User: The target is a DinB-like domain-containing protein from Marispirochaeta: MNQKEKEQILRNELEAVLEGGNAHDGWQHKLKNFPPDKINSGLPGLRTPVRTLLTPWTLLVHMRICVKDILDFIQMRDYSPLPFPEGYWPAEEKAPSPEEWNRELEGFALLMAEAVQLVRDLKTDLFSPLPHAPEYSVYRELLLIADHNAYHLGQLGLFEDL

The starting binder is a nanobody: EVQLVESGGGLVQAGGSLRLSCAASGSISLNGLVGWYRQAPGKQRVVVASISSRGNTDYSNSVKGRFTISRDNAKNTVYLQMNSLKPEDTAVYYCWLSPRIFNHYWGQGTQVTVSS

A model of the two together, with the target as the first chain:
Amino acid sequence: MNQKEKEQILRNELEAVLEGGNAHDGWQHKLKNFPPDKINSGLPGLRTPVRTLLTPWTLLVHMRICVKDILDFIQMRDYSPLPFPEGYWPAEEKAPSPEEWNRELEGFALLMAEAVQLVRDLKTDLFSPLPHAPEYSVYRELLLIADHNAYHLGQLGLFEDL
Amino acid sequence: EVQLVESGGGLVQAGGSLRLSCAASGSISLNGLVGWYRQAPGKQRVVVASISSRGNTDYSNSVKGRFTISRDNAKNTVYLQMNSLKPEDTAVYYCWLSPRIFNHYWGQGTQVTVSS
């Protein structure tokens, strides 16, 4: 197998984990079909790192912020991080409507499409060190999107039965 | 190249105090999530204390009330004040920094030994 064929396999698998649906229910199906009456469900004692209630809503917002952060880190030479952890979670406890959930999901889906487009664009250099952070690659950052989404989709799925 | 440099470790008798410092070499800012881990001989590395970008602190139960983490942004330095030290606090103490989510840097560690 030549190097070009190996890279295409890596790109295919990276796209597959970003889309999901292999080892677990993928984000598109899970989030689109999430019960509207459960989006604000929480348990006493389950808190975000900023000590707000952990709910499917706060998880969706957190996932979107993190995908945006990763894409900015890949694409912006003058990248500046959000305050950590405060900037990565909703600061206020609120009970969003199903319409707000759908709007948040649409924003998340657009960012995921951008991530997939980076993989599909053969001009994207997946493996070279990033100029502003030479210990990291685009490949590593895109894997983090999939890894992080899978973790929180697992958490979110538990709330469906509450 | 980023290096975190710990200082202030050493030998102290039980009941005594030490103050650890963590400074970043180069141009990296300690404005992110910063904290201390420790590793006792033969044990895994565990969290001791952290301070967030906005100054919120968190402590393990074993050190609450005895240890205080603080930040001096003007000096780009984070401190761990350790009071009422016990032999169980004997460990290598590591500074760590997360300047953004998903990025982490570790110091080389400083030894703290508490004699009975």

Where do they meet?

Advisor: The nanobody's CDR3 loop reaches target helices bearing Asp69, Ile70, Phe73, Arg140, Glu141, Leu144 and His148, while CDR1 and CDR2 meet the target stretch from Pro83 to Glu86. Numbering is sequential along each chain, with no antibody scheme. All structures and outcomes here are computed predictions, untested by experiment.

User: What happens with binder arginine 54 to leucine plus asparagine 103 to glutamine?

Advisor: In CDR2, Arg54 rests against target Glu86. In CDR3, Asn103 lies on target Tyr136 and hydrogen bonds to Arg140. The pair is predicted to stabilize the complex greatly and becomes the running best. Leu54 touches target Pro83 as well as Glu86, while Gln103 keeps Tyr136 but loses the hydrogen bond. Leucine may suit the nonpolar proline ring, but this design cannot apportion the credit.

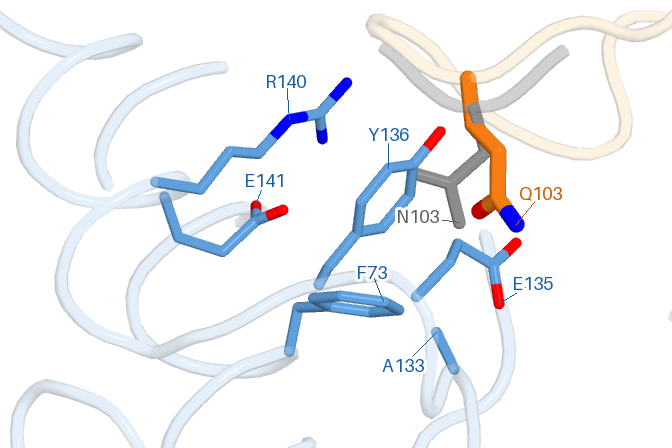
Asparagine 103 to glutamine near target Tyr136 and Arg140, with the old side chain gray, the new one orange and target residues blue. Here and below, any dashes link polar atoms that lie close in one sampled model; the text follows the consensus of the predictions, so the two can differ.

User: Building on that, what about phenylalanine 102 to glycine?

Advisor: Binder Phe102 nestles among target Cys66, Ile70, Leu144 and His148, and its backbone hydrogen bonds to Arg140. With glycine, the design is far less likely to bind, by the model, and has no reliable placement. Removing the ring probably leaves a largely hydrophobic pocket empty.

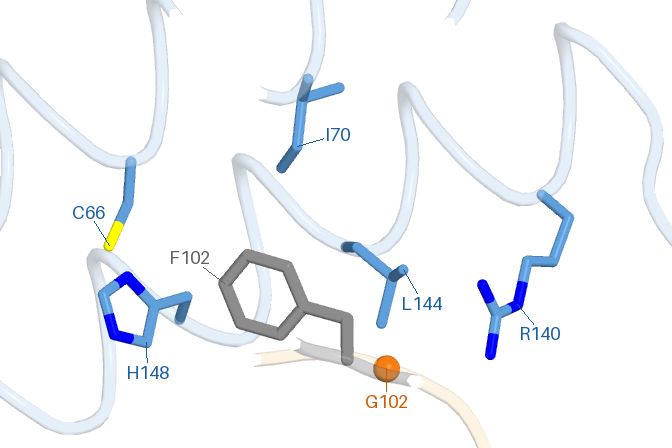
Phenylalanine 102 to glycine, overlaid on the earlier pose beside target Cys66, Ile70, Leu144 and His148.

User: And arginine 100 to valine with phenylalanine 102 to histidine?

Advisor: Besides that pocket residue, this replaces binder Arg100, which forms salt bridges with target Asp69 and Glu141, lies against Phe73 and Tyr79, and hydrogen bonds to Tyr79, despite the like charge of nearby Arg140. The prediction is a large destabilization, with no dependable pose. Valine lacks the charge and histidine makes the ring more polar, so either could be responsible.

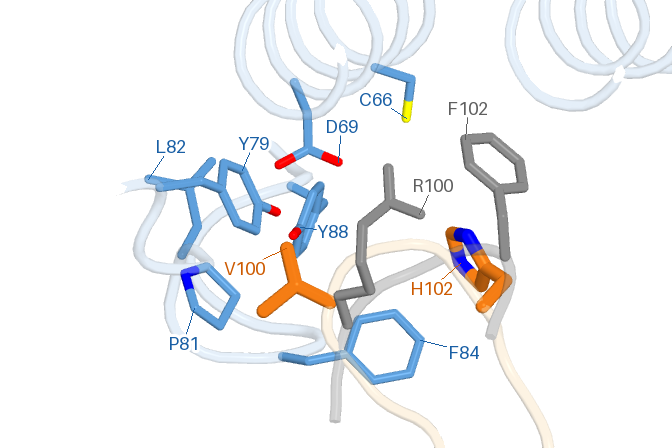
Arginine 100 to valine and phenylalanine 102 to histidine, overlaid on the earlier pose near target Cys66, Asp69 and Tyr79.

User: How about aspartate 58 to asparagine with arginine 100 to lysine?

Advisor: In the running best, Asp58 of CDR2 makes a salt bridge with target Arg51, while Arg100 pairs with target Asp69 and Glu141. This design is much less likely to bind, by the model, which cannot settle on a pose. Lysine keeps the charge without arginine's flat, hydrogen-bonding head, but neutralizing Asp58 could also explain the loss.

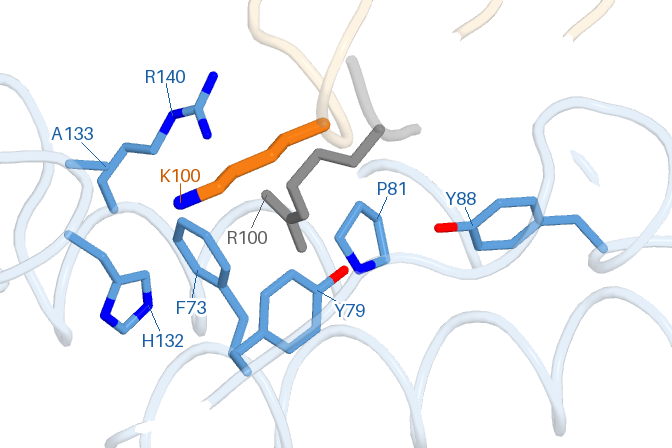
Arginine 100 to lysine, overlaid on the earlier pose near target Phe73, Tyr79 and Arg140.

User: What do serine 52 to lysine and asparagine 56 to arginine do?

Advisor: Both original CDR2 residues hydrogen bond to target Glu86. Together the substitutions are predicted to destabilize the complex severely, leaving its arrangement uncertain. Positive charges might seem suited to a glutamate, but these long side chains may not fit, or may be repelled by target Arg51.

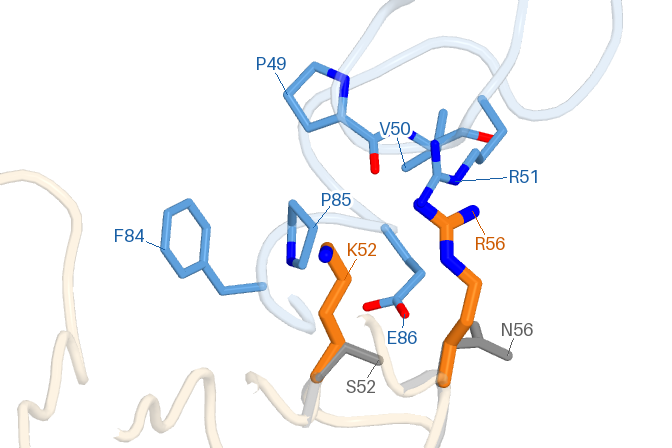
Serine 52 to lysine and asparagine 56 to arginine, overlaid on the earlier pose near target Arg51 and Glu86.

User: What about serine 98 to glutamine?

Advisor: Ser98, in CDR3, touches target Phe84. The substitution is predicted to stabilize the complex, so this becomes the running best, carrying Leu54, Gln98 and Gln103 forward. Gln98 touches the same residue. It may cover more of the ring, though the contacts alone do not explain the gain.

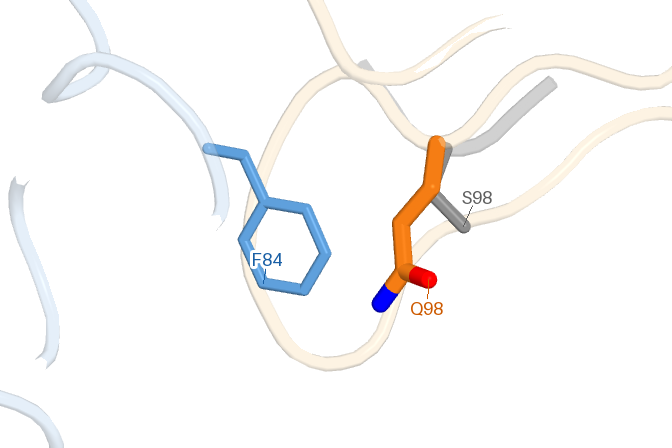
Serine 98 to glutamine beside target Phe84.

User: And serine 52 to glycine?

Advisor: This removes the binder hydroxyl that hydrogen bonds to target Glu86. By the model, binding becomes far less likely. Gly52 only grazes target Phe84, Pro85 and Glu86. Binder Asn56 also loses its bond to Glu86, and Ser53 stops packing against Phe84. Binder Leu33 and Ser53 gain backbone hydrogen bonds, apparently without compensating, which suggests that Ser52 organizes this part of the interface.

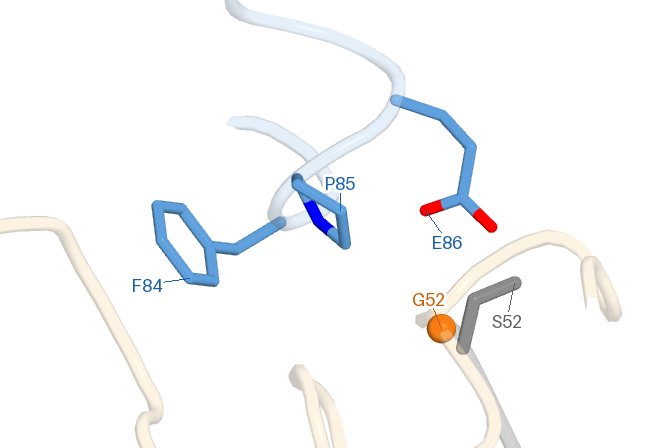
Serine 52 to glycine beside target Phe84, Pro85 and Glu86.

User: What follows from arginine 100 to proline with isoleucine 101 to leucine?

Advisor: Binder Arg100 holds the salt bridges to target Asp69 and Glu141, and Ile101 now sits against target Cys66, Phe84 and Tyr88. The pair is predicted to be strongly destabilizing, and no trustworthy pose emerges. Proline removes the charge and constrains the backbone, which may be enough, so leucine's own effect is unknown.

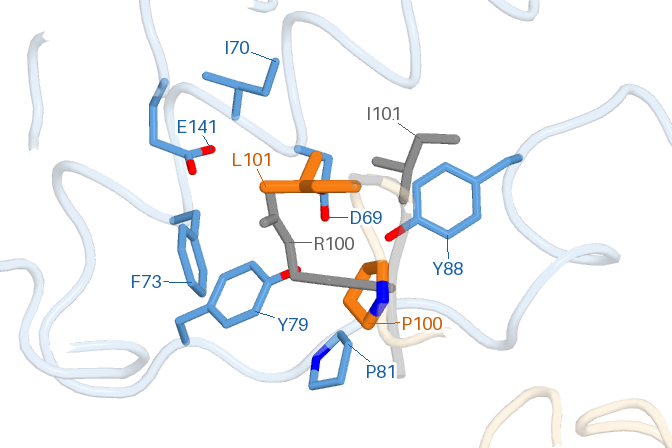
Arginine 100 to proline and isoleucine 101 to leucine, overlaid on the earlier pose near target Asp69, Tyr88 and Glu141.

User: And leucine 54 to proline with arginine 100 to alanine?

Advisor: Binder Leu54 lies against target Pro83 and Glu86, while Arg100 spans the target's acidic and aromatic side chains. This design is far less likely to bind, by the model, and its position on the target is unclear. Alanine cannot form salt bridges and proline may distort CDR2, but their effects cannot be separated.

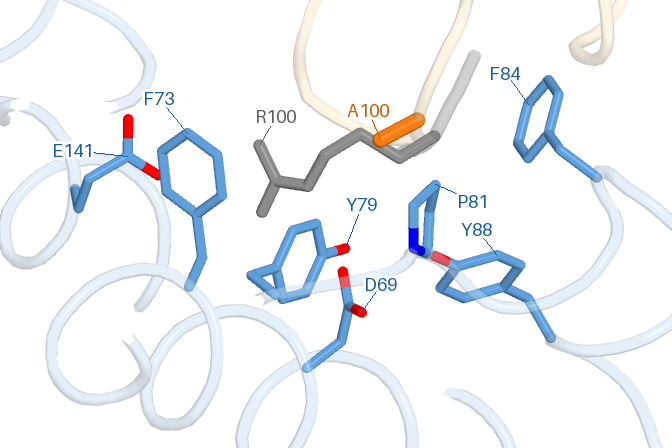
Arginine 100 to alanine near target Asp69, Phe73, Tyr79 and Glu141.

User: How does glutamine 103 to aspartate fare?

Advisor: Binder Gln103 rests on target Tyr136. Aspartate is predicted to destabilize the complex. Yet Asp103 keeps that contact, adding a hydrogen bond to Tyr136 and a salt bridge with target Arg140. The contacts do not explain the decline, although stripping water from a charged group could offset the new bonds.

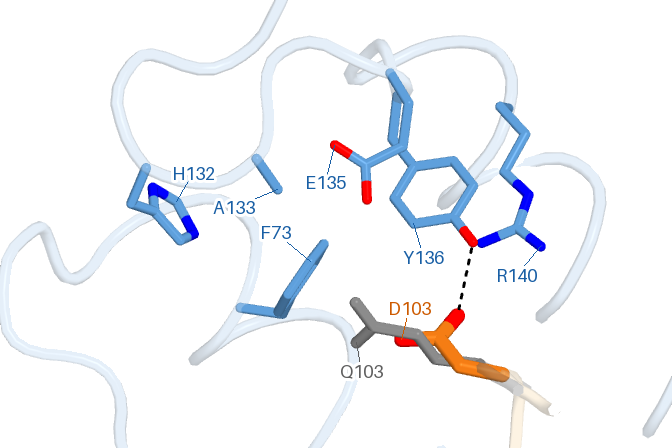
Glutamine 103 to aspartate near target Tyr136 and Arg140.

User: What about glutamine 103 to asparagine, the starting residue?

Advisor: This shortens the binder side chain on target Tyr136 while keeping its amide. The model makes the design much less likely to bind. Asn103 still touches Tyr136 and regains the hydrogen bond to target Arg140. This reversal isolates glutamine as a real contributor in the predictions. Since both shorter residues bond to Arg140 and fare worse, glutamine's length may matter more than that bond.

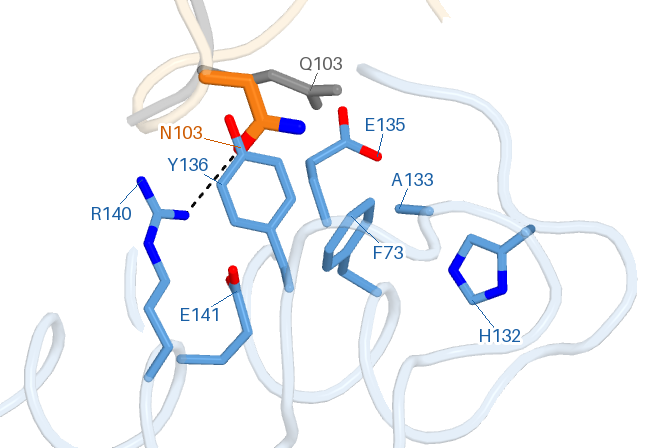
Glutamine 103 to asparagine near target Tyr136 and Arg140.

User: And phenylalanine 102 to leucine?

Advisor: The binder's ring occupies the pocket of target Cys66, Ile70, Leu144 and His148. Leucine is predicted to destabilize the complex, though less than glycine does. Leu102 retains Leu144, His148 and the backbone bond to target Arg140, but loses Cys66 and Ile70. A smaller hydrophobic side chain seems to fill the pocket only partly.

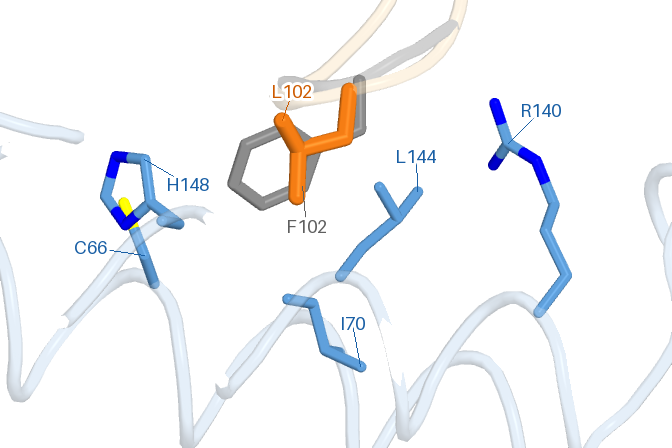
Phenylalanine 102 to leucine among target Cys66, Ile70, Leu144 and His148.

User: What does arginine 100 to phenylalanine do?

Advisor: Binder Arg100 combines salt bridges with packing against target Phe73 and Tyr79. A large destabilization is predicted, with no convincing pose. A ring could suit those aromatic neighbours but cannot pair with target Asp69 and Glu141. As a lone substitution, it supports a need for arginine, consistent with the paired substitutions here.

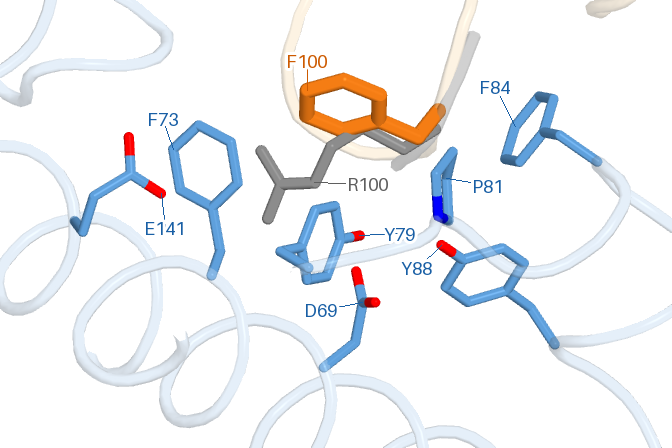
Arginine 100 to phenylalanine near target Asp69, Phe73, Tyr79 and Glu141.

User: How about serine 53 to arginine?

Advisor: Ser53, in CDR2, sits against target Pro83 and Phe84, hydrogen bonding to the Phe84 backbone through both its backbone and its hydroxyl. With arginine, binding is far less likely, by the model. The nanobody shifts, and Arg53 bonds to the backbone of target Arg77. Binder Leu33 moves from target Phe84 to Pro81, Leu54 moves from Pro83 to Asp78, and Ser52 loses Glu86. Arginine is probably too bulky for the original arrangement.

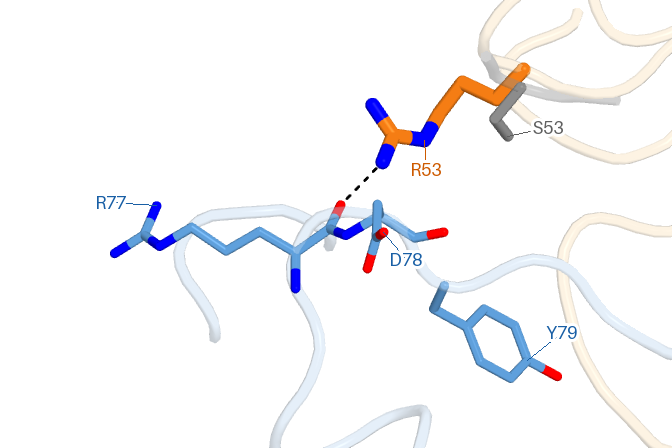
Serine 53 to arginine near target Arg77, Asp78 and Tyr79, with the old binder overlaid on the new pose.

User: And isoleucine 101 to asparagine?

Advisor: Binder Ile101 contacts target Cys66, Phe84 and Tyr88. Asparagine is predicted to destabilize the complex greatly. Asn101 keeps the aromatic contacts but loses Cys66, probably leaving a polar amide poorly satisfied in hydrophobic surroundings.

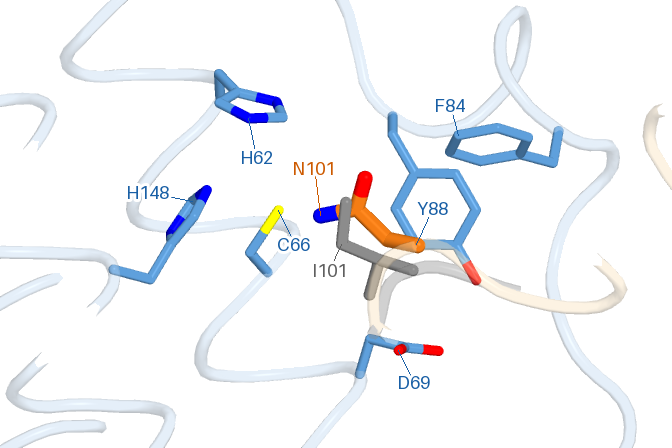
Isoleucine 101 to asparagine near target Cys66, Phe84 and Tyr88.

User: What about leucine 33 to asparagine with serine 53 to methionine?

Advisor: Leu33, in CDR1, leans on target Phe84, whose backbone bonds to binder Ser53. This design is much less likely to bind, by the model. Asn33 touches target Phe84 and Pro85. Met53 keeps serine's packing and backbone bond but lacks the hydroxyl bond. That loss, or the polar residue against Phe84, could be responsible.

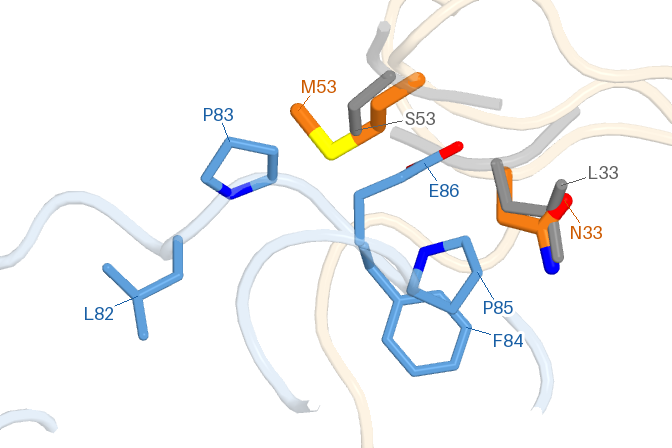
Leucine 33 to asparagine and serine 53 to methionine near target Pro83, Phe84 and Pro85.

User: Which design is best overall?

Advisor: The one with arginine 54 to leucine, serine 98 to glutamine and asparagine 103 to glutamine. By the model, it is far more likely to bind than the start, although its interface is predicted with only moderate confidence.

Its sequence is: EVQLVESGGGLVQAGGSLRLSCAASGSISLNGLVGWYRQAPGKQRVVVASISSLGNTDYSNSVKGRFTISRDNAKNTVYLQMNSLKPEDTAVYYCWLQPRIFQHYWGQGTQVTVSS

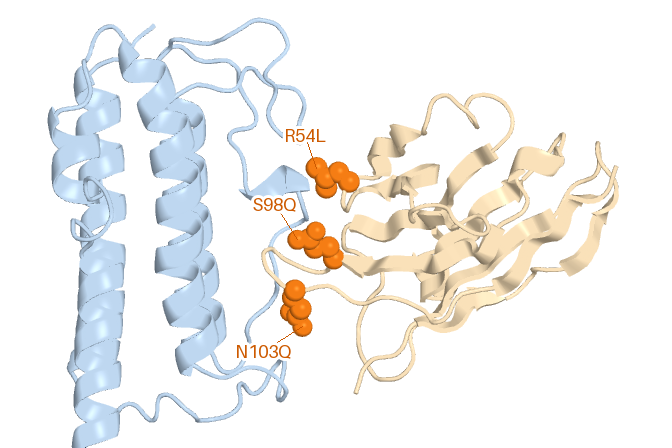
The whole final complex, with the target pale blue, the binder pale orange and side chains that differ from the start as orange spheres.

User: What does this target want from a binder?

Advisor: In CDR3, the predictions favor Arg100 against target Asp69 and Glu141, hydrophobic Ile101 against Cys66, Phe84 and Tyr88, and the full ring of Phe102 in the pocket between Ile70 and Leu144. They prefer glutamine at binder positions 98 and 103, beside target Phe84 and Tyr136 respectively.

In CDR2, they favor small hydrogen-bonding residues: Ser52 for target Glu86 and Ser53 for the Phe84 backbone. Binder Leu33, Leu54, Asn56 and Asp58 also make contacts, but none is changed alone, so their importance is less certain.

The predictions argue against replacing binder Arg100, making position 101 polar, shrinking 102, shortening 103, removing the hydroxyl at 52 or putting bulky side chains at 53. An added hydrogen bond or salt bridge does not by itself improve predicted binding.